The target is a CMP/dCMP-type deaminase domain-containing protein from Nitrospirota, and the sequence used may be a single domain of it. The site runs along its first helix and a neighboring strand, with polar and charged side chains bordering a hydrophobic patch.

Target sequence: MTDADFMRLAIQAAWQGLEKGEMPFGASIVRRGQVVAVAHNSAKANLDTTSHAEVQAIREASRQVKALELTGATLYATCEPCPMCFTACLWAKLGRIVYACRIEDAAQSGIWQIPISSGQMKQLGRSTIKLVGGVLREESLKLFESWSRGETRPGT

The starting design is a helical minibinder of 74 residues: DEDEELEKEAEKMIKRLEKKMKNDPFGREMARTLKDLLKIFKSNKVKKAVAKTLIHALKRGKRLEAKYIKDKQQ

In silico complex, binder last:
């Protein structure tokens, strides 16, 4: 199993959320080669502006492993985490963040994000979290294209 | 058990898509998606972490096939 395999899982979760009318964001968490969470944005369903895909995935992963700390786990996010989600990753003690699209890509599609990169958050927070961007970026961009046109994927 | 049934359902859907929609790019993409998700599901100890995503993709595959058949009838 590769980073791309786990990112595809996050992307499919994002499509599920988009079908339900949520914002087009997905995440998965892997620990010791095992998927322990898959989530999408649920802000509308939960009436909770903090229910981003990353936060939901962290909550699910902690419940699954019965621990507050997710040491050694990797988060896969369809889009670069915003400052809230990056900070949630820090509190969860994640070792690694892999993302597909950047905050700028979301902004270009009409989805405003706080314009503070994960790289800036890492530097200013003096974090040791490893960042890997661009994994399946083109596939993740299709989520924003579908959202901005009001279209759903064929088969929805 | 439920996990084995889900695997069989995914395998059946993949075969139907590859047979009935072999020349349709959406059908090929859906079949590839289901193959990728099924691979993760089969290899993961915590099946429930992946099951919801696989089940949703199966439902999408069924809707895609149904629309394809309907469109060909017109």

All structures and binding effects here are computed, and none is measured. Each step makes one or more swaps in the incumbent, the best binder so far, and they carry forward only if the variant replaces it.

## Step 1

Problem: Binder I40, in helix 2, rests against the target's M1, D5 and L9. What does I40R do?

Solution: It comes out far behind in the prediction, and no reliable complex emerges. A long, charged side chain probably fits poorly against the target's nonpolar M1 and L9.

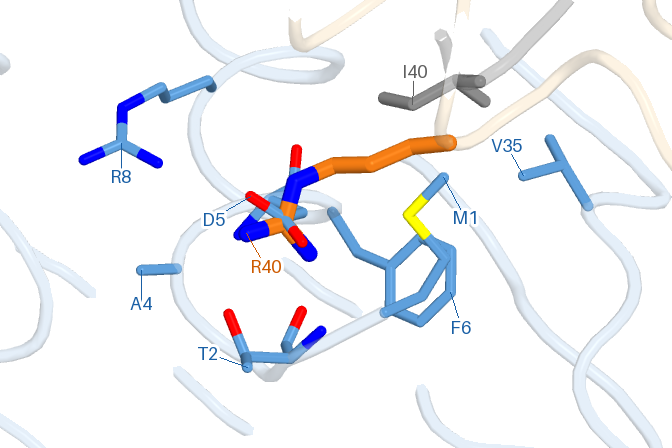
I40R is overlaid on the earlier pose near target M1, D5 and F6, with the old side chain gray, the new one orange and target residues blue. Dashes in these pictures mark polar contacts in a single prediction; the discussion ignores those that don't recur across predictions.

## Step 2

Problem: Binder F26 has no steady partner, E29 pairs with target R153, V50 touches target V35, and T53 meets target L9 and Q12. How do F26P, E29V, V50A and T53I fare together?

Solution: The variant is far inferior by the score and cannot be placed with confidence. Proline may disturb helix 2, and alanine may leave a gap beside target V35, but no single swap can be blamed.

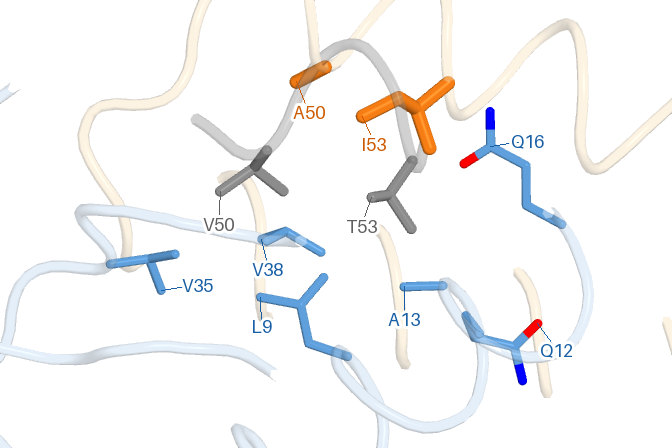
T53I and V50A are overlaid on the earlier pose near target L9, Q12 and V35.

## Step 3

Problem: Binder K45, in the loop between helices 2 and 3, lies against target Q34 and hydrogen-bonds to it through its own backbone. What follows from K45R?

Solution: This swap is expected to reduce affinity sharply, and the binding geometry becomes uncertain. Arginine keeps both the charge and the backbone groups, so the contacts do not explain the loss.

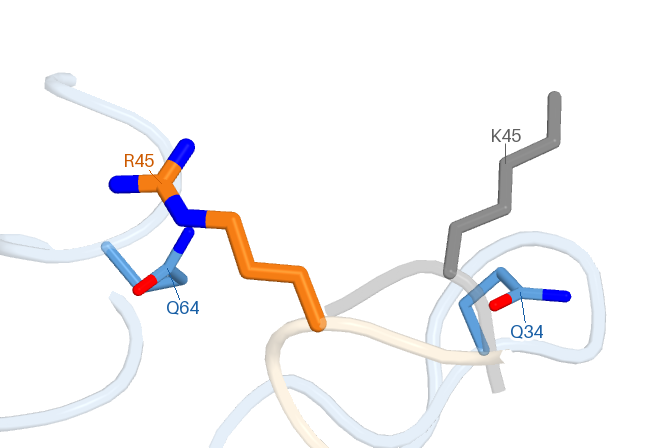
K45R is overlaid on the earlier pose near target Q34 and Q64.

## Step 4

Problem: Binder E29 pairs with target R153, R60 hydrogen-bonds to target Q12, L64 touches target P154, and K59 has no lasting contact. What about E29A, K59R, R60A and L64R?

Solution: Together they fall far behind in the prediction. Binder A29 and R59 hold no steady contact, A60 grazes target R153, and binder R64 and F26 reach target G155. These contacts with the target's tail probably cannot replace the lost polar pairings.

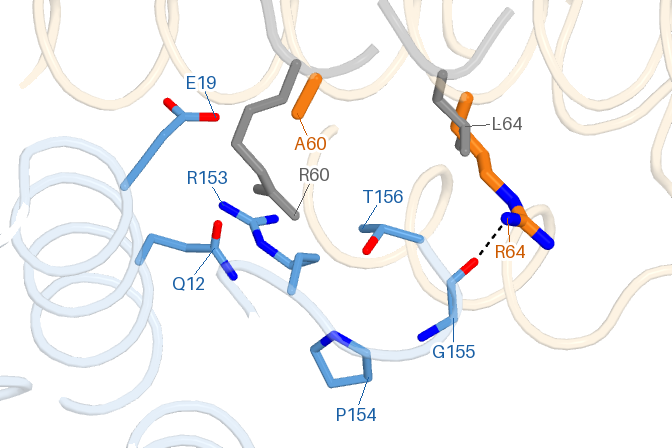
R60A and L64R appear with target Q12, R153, P154 and G155.

## Step 5

Problem: Binder E29 forms a salt bridge with target R153. Does removing its charge with E29N matter?

Solution: The score is about level, so the starting design stays. Binder N29 touches target T156 instead, which suggests that this salt bridge is dispensable.

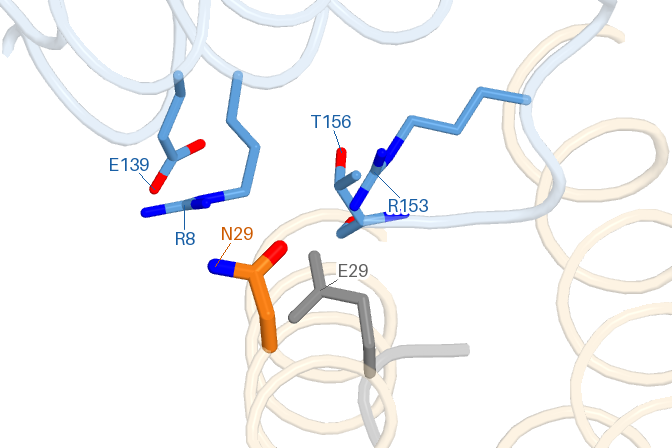
E29N appears with target R153 and T156.

## Step 6

Problem: Binder H56, in helix 3, lies against target Q16 and E19 and hydrogen-bonds to the latter. What does H56S do?

Solution: It is superior by the score and enters the incumbent. Serine keeps only the contact with target Q16, so the contacts alone do not explain the gain. A smaller side chain may let the helix settle more comfortably.

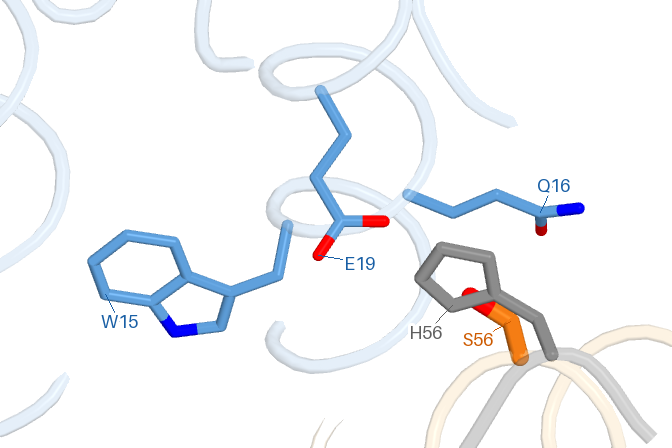
H56S appears with target W15, Q16 and E19.

## Step 7

Problem: Binder L37, in helix 2, nestles against target L9 and Q12. How does L37Y fare?

Solution: The prediction puts it far behind. Tyrosine keeps both partners, but contacts shift elsewhere: binder S56 gains a hydrogen bond to target Q16, while binder T33 leaves target Q12 and binder E29 loses its current salt bridge, to target K142. The ring probably displaces helix 2.

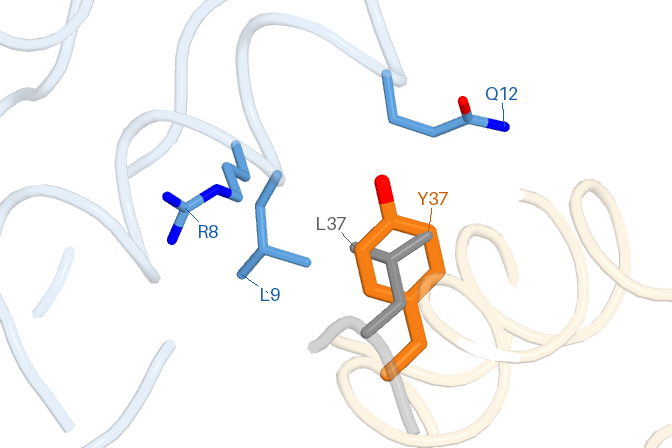
L37Y appears with target R8, L9 and Q12.

## Step 8

Problem: Binder loop residue N44 touches target Q34 and V35 and hydrogen-bonds to the latter's backbone. What does lengthening it with N44Q do?

Solution: The swap is expected to reduce affinity. Glutamine bonds to the backbone of both target G33 and V35, but binder V46 leaves target Q64, and binder A49 shifts from target V35 and V36 to V38. The extra length seems to push its neighbors out of place.

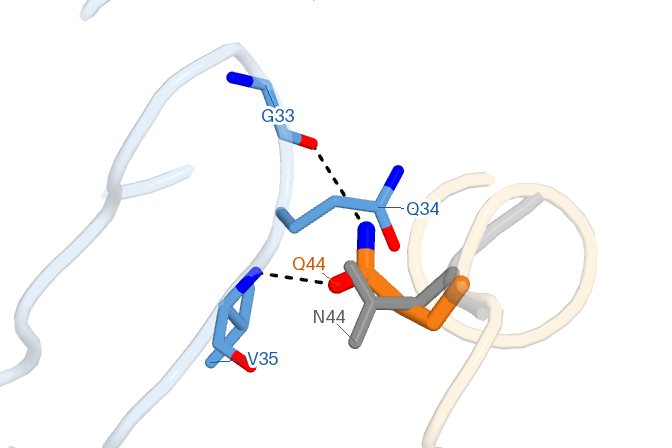
N44Q appears with target G33, Q34 and V35.

## Step 9

Problem: Binder R60, in helix 3, hydrogen-bonds to target Q12 and lies against W15 and E19. What is the effect of R60L?

Solution: It is inferior by the score. Leucine only brushes target Q12, E19, R153 and T156, and contacts along binder helix 2 rearrange. This largely polar patch likely suits arginine's reach and hydrogen bonding.

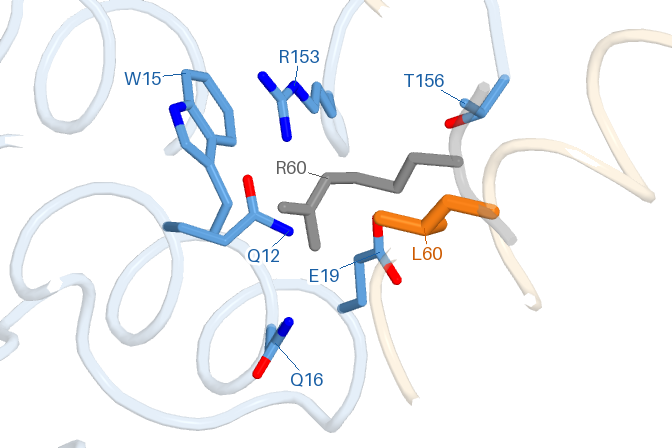
R60L appears with target Q12, W15 and E19.

## Step 10

Problem: Binder D36 pairs with target R8, S43 grazes target M1 and Q34, N44 bonds to target V35, and A49 touches target V35 and V36. What comes of D36N, S43T, N44D and A49V?

Solution: The set lands far behind in the prediction, with no dependable bound arrangement. Losing the salt bridge or putting a charge beside the target's backbone could be responsible, though the effects cannot be separated.

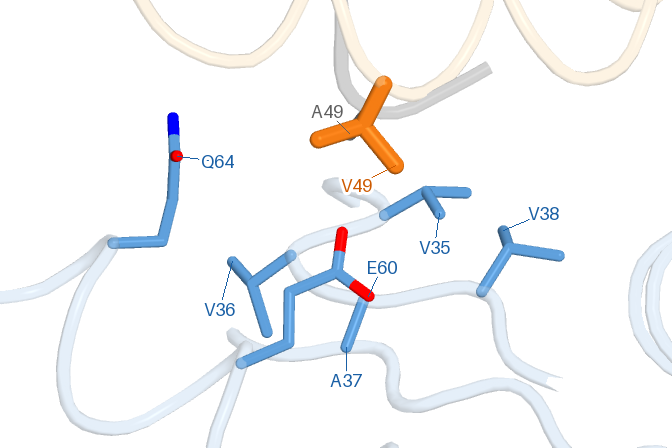
A49V appears with target V35, V36, A37 and Q64.

## Step 11

Problem: Binder E29 pairs with target K142, L37 meets target L9 and Q12, S43 skims target M1 and Q34, and S56 touches target Q16. How do E29K, L37E, S43G and S56E fare?

Solution: They are expected to reduce affinity greatly, and the binder's placement is unresolved. Setting a carboxylate against the target's hydrophobic L9 is one plausible cause among several.

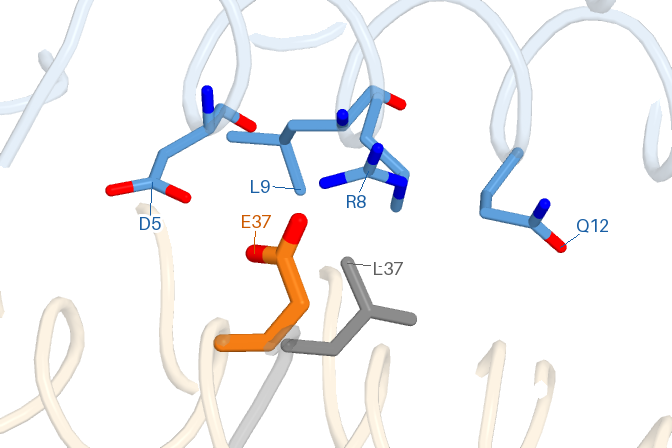
L37E is overlaid on the earlier pose near target R8, L9 and Q12.

## Step 12

Problem: Binder K39 touches target M1, I40 meets target M1 and D5, K45 holds target Q34, and S56 touches target Q16. What do K39P, I40F, K45H and S56N do?

Solution: By the score the variant is far inferior, and it yields no trustworthy complex. Proline may break helix 2 and phenylalanine may crowd the interface, but neither is tested alone.

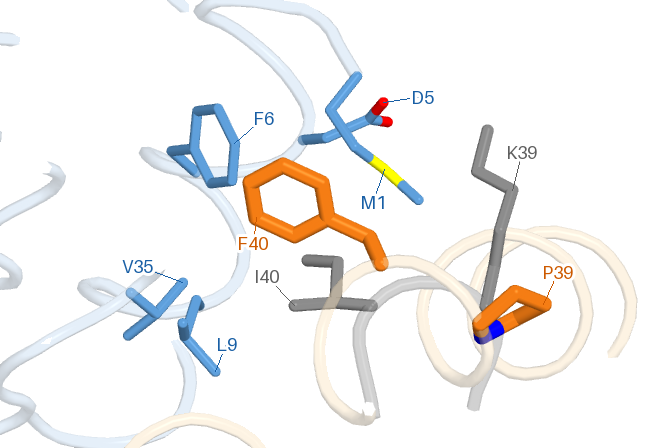
I40F and K39P are overlaid on the earlier pose near target M1, D5 and L9.

## Step 13

Problem: Binder L37 sits against target L9 and Q12. What happens with L37F, which offers a ring without tyrosine's hydroxyl?

Solution: It trails far behind in the prediction and finds no convincing position. Both aromatic swaps lose, which points to ring size or shape as the obstacle.

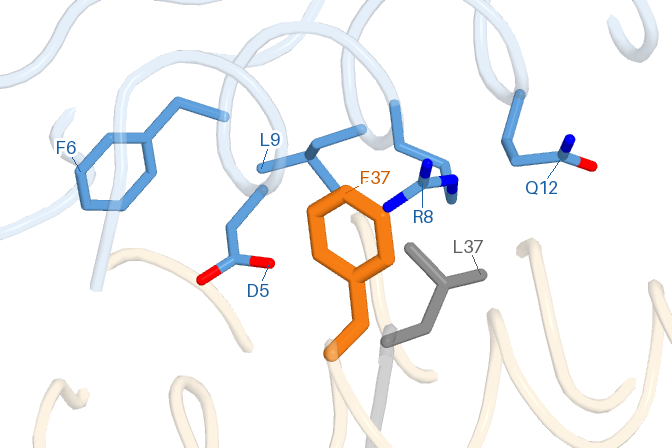
L37F is overlaid on the earlier pose near target R8, L9 and Q12.

## Step 14

Problem: Binder A49, in helix 3, touches V35 and V36 on the target's strand. What does A49V do alone?

Solution: It is expected to enhance affinity and joins H56S in the incumbent. Valine keeps both contacts and adds target A37 and Q64, probably filling spare room. The loss in step 10 therefore likely comes from the other swaps or from the combination.

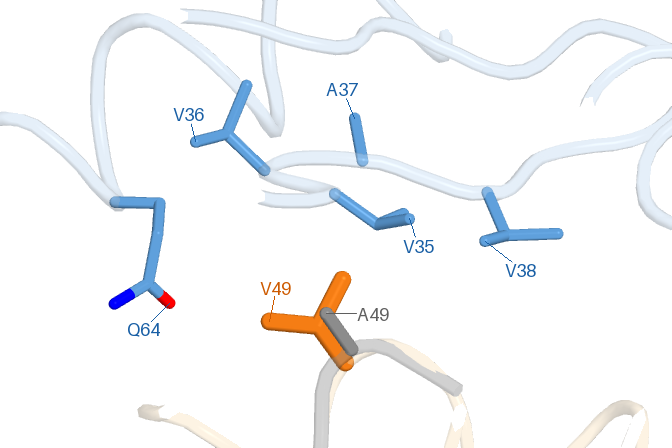
A49V appears with target V35, V36, A37 and Q64.

## Step 15

Problem: Binder K39, in helix 2, leans on target M1. How does K39Y fare?

Solution: Tyrosine is inferior by the score. It still touches target M1, so the contacts give no clear reason, although lysine's charge may be useful near target D5.

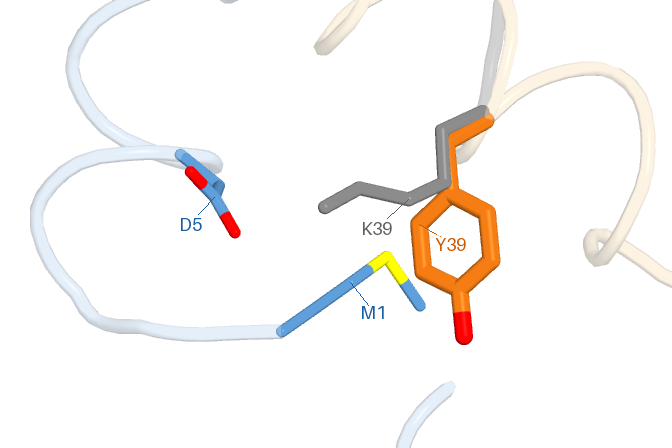
K39Y appears with target M1 and D5.

## Step 16

Problem: Binder V50, in helix 3, rests on target V35. What does one more carbon, through V50I, do?

Solution: The swap is expected to reduce affinity steeply, and no bound geometry is well supported. The space beside target V35 may already be full with valine.

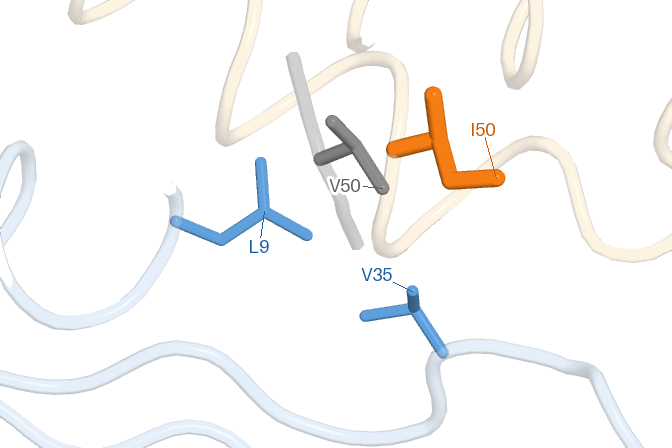
V50I is overlaid on the earlier pose near target L9 and V35.

## Step 17

Problem: Binder L37 now touches target R8, L9 and Q12. What follows from L37I?

Solution: The prediction is roughly a tie, and the incumbent keeps leucine. Isoleucine holds target L9 and Q12, while binder R32 picks up target R8 amid other shifts. The position appears to accept an aliphatic side chain of this size.

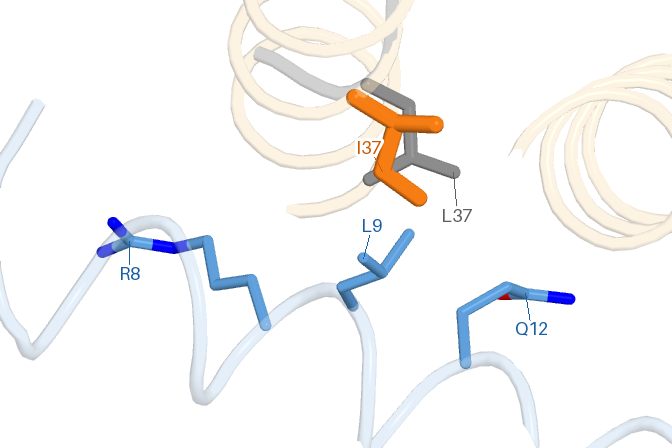
L37I appears with target R8, L9 and Q12.

## Step 18

Problem: Binder D36 pairs with target R8 but sits near the like-charged target D5. Binder K45 holds target Q34, V46 touches target Q64, and T53 meets target L9 and Q12. What do D36S, K45R, V46N and T53I do?

Solution: They come out far ahead in the prediction, and all enter the incumbent. Binder S36 hydrogen-bonds to target D5 and R8, R45 keeps target Q34, and N46 hydrogen-bonds to target Q64. Binder I53 adds target A13 and V38 to its old partners.

Relief of charge repulsion and fuller hydrophobic packing are plausible reasons, but no swap earns the credit alone. K45R loses by itself in step 3, and T53I belongs to the losing set in step 2, so the surrounding sequence seems to matter.

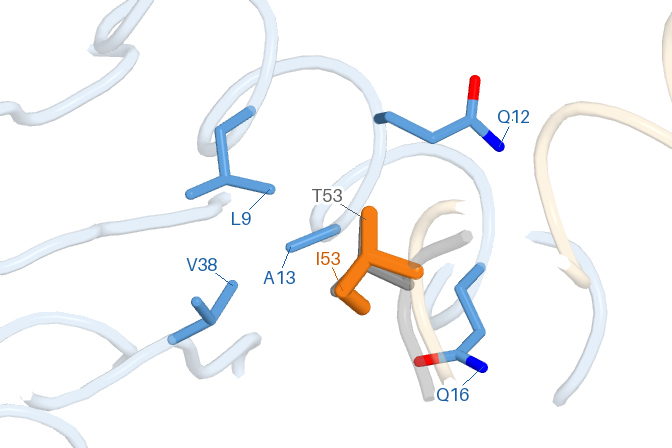
T53I appears with target L9, Q12, A13 and V38.

## The resulting design

The best design overall comes from step 18. It carries D36S, K45R, V46N, A49V, T53I and H56S, is far superior to the start by the score, and has a confidently predicted interface.

Final sequence: DEDEELEKEAEKMIKRLEKKMKNDPFGREMARTLKSLLKIFKSNRNKKVVAKILISALKRGKRLEAKYIKDKQQ

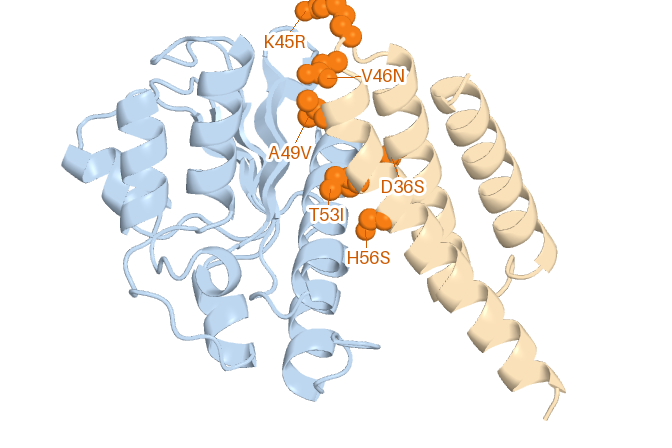
The final complex shows the target in pale blue, the binder in pale orange and the side chains changed from the start as orange spheres.

## What this target wants

The predictions favor closely fitted aliphatic side chains over the target's L9 and its strand from V35 to V38. On the binder, that means leucine or isoleucine at 37, isoleucine at 40, valine at 49 and 50, and, as part of a combined change, isoleucine at 53.

Around this core they favor polar binder residues: N44 for the backbone of target V35, R60 for target Q12, a small S56 beside target Q16, and K39 near target D5. Binder S36, between target D5 and R8, and binder N46, facing target Q64, have support only within that same combination.

The predictions disfavor aromatic rings at binder positions 37 and 39, arginine at 40, larger side chains at 44 and 50, and leucine at 60. Proline in helix 2 and a charge at 37 are also suspect, although they appear only alongside other swaps.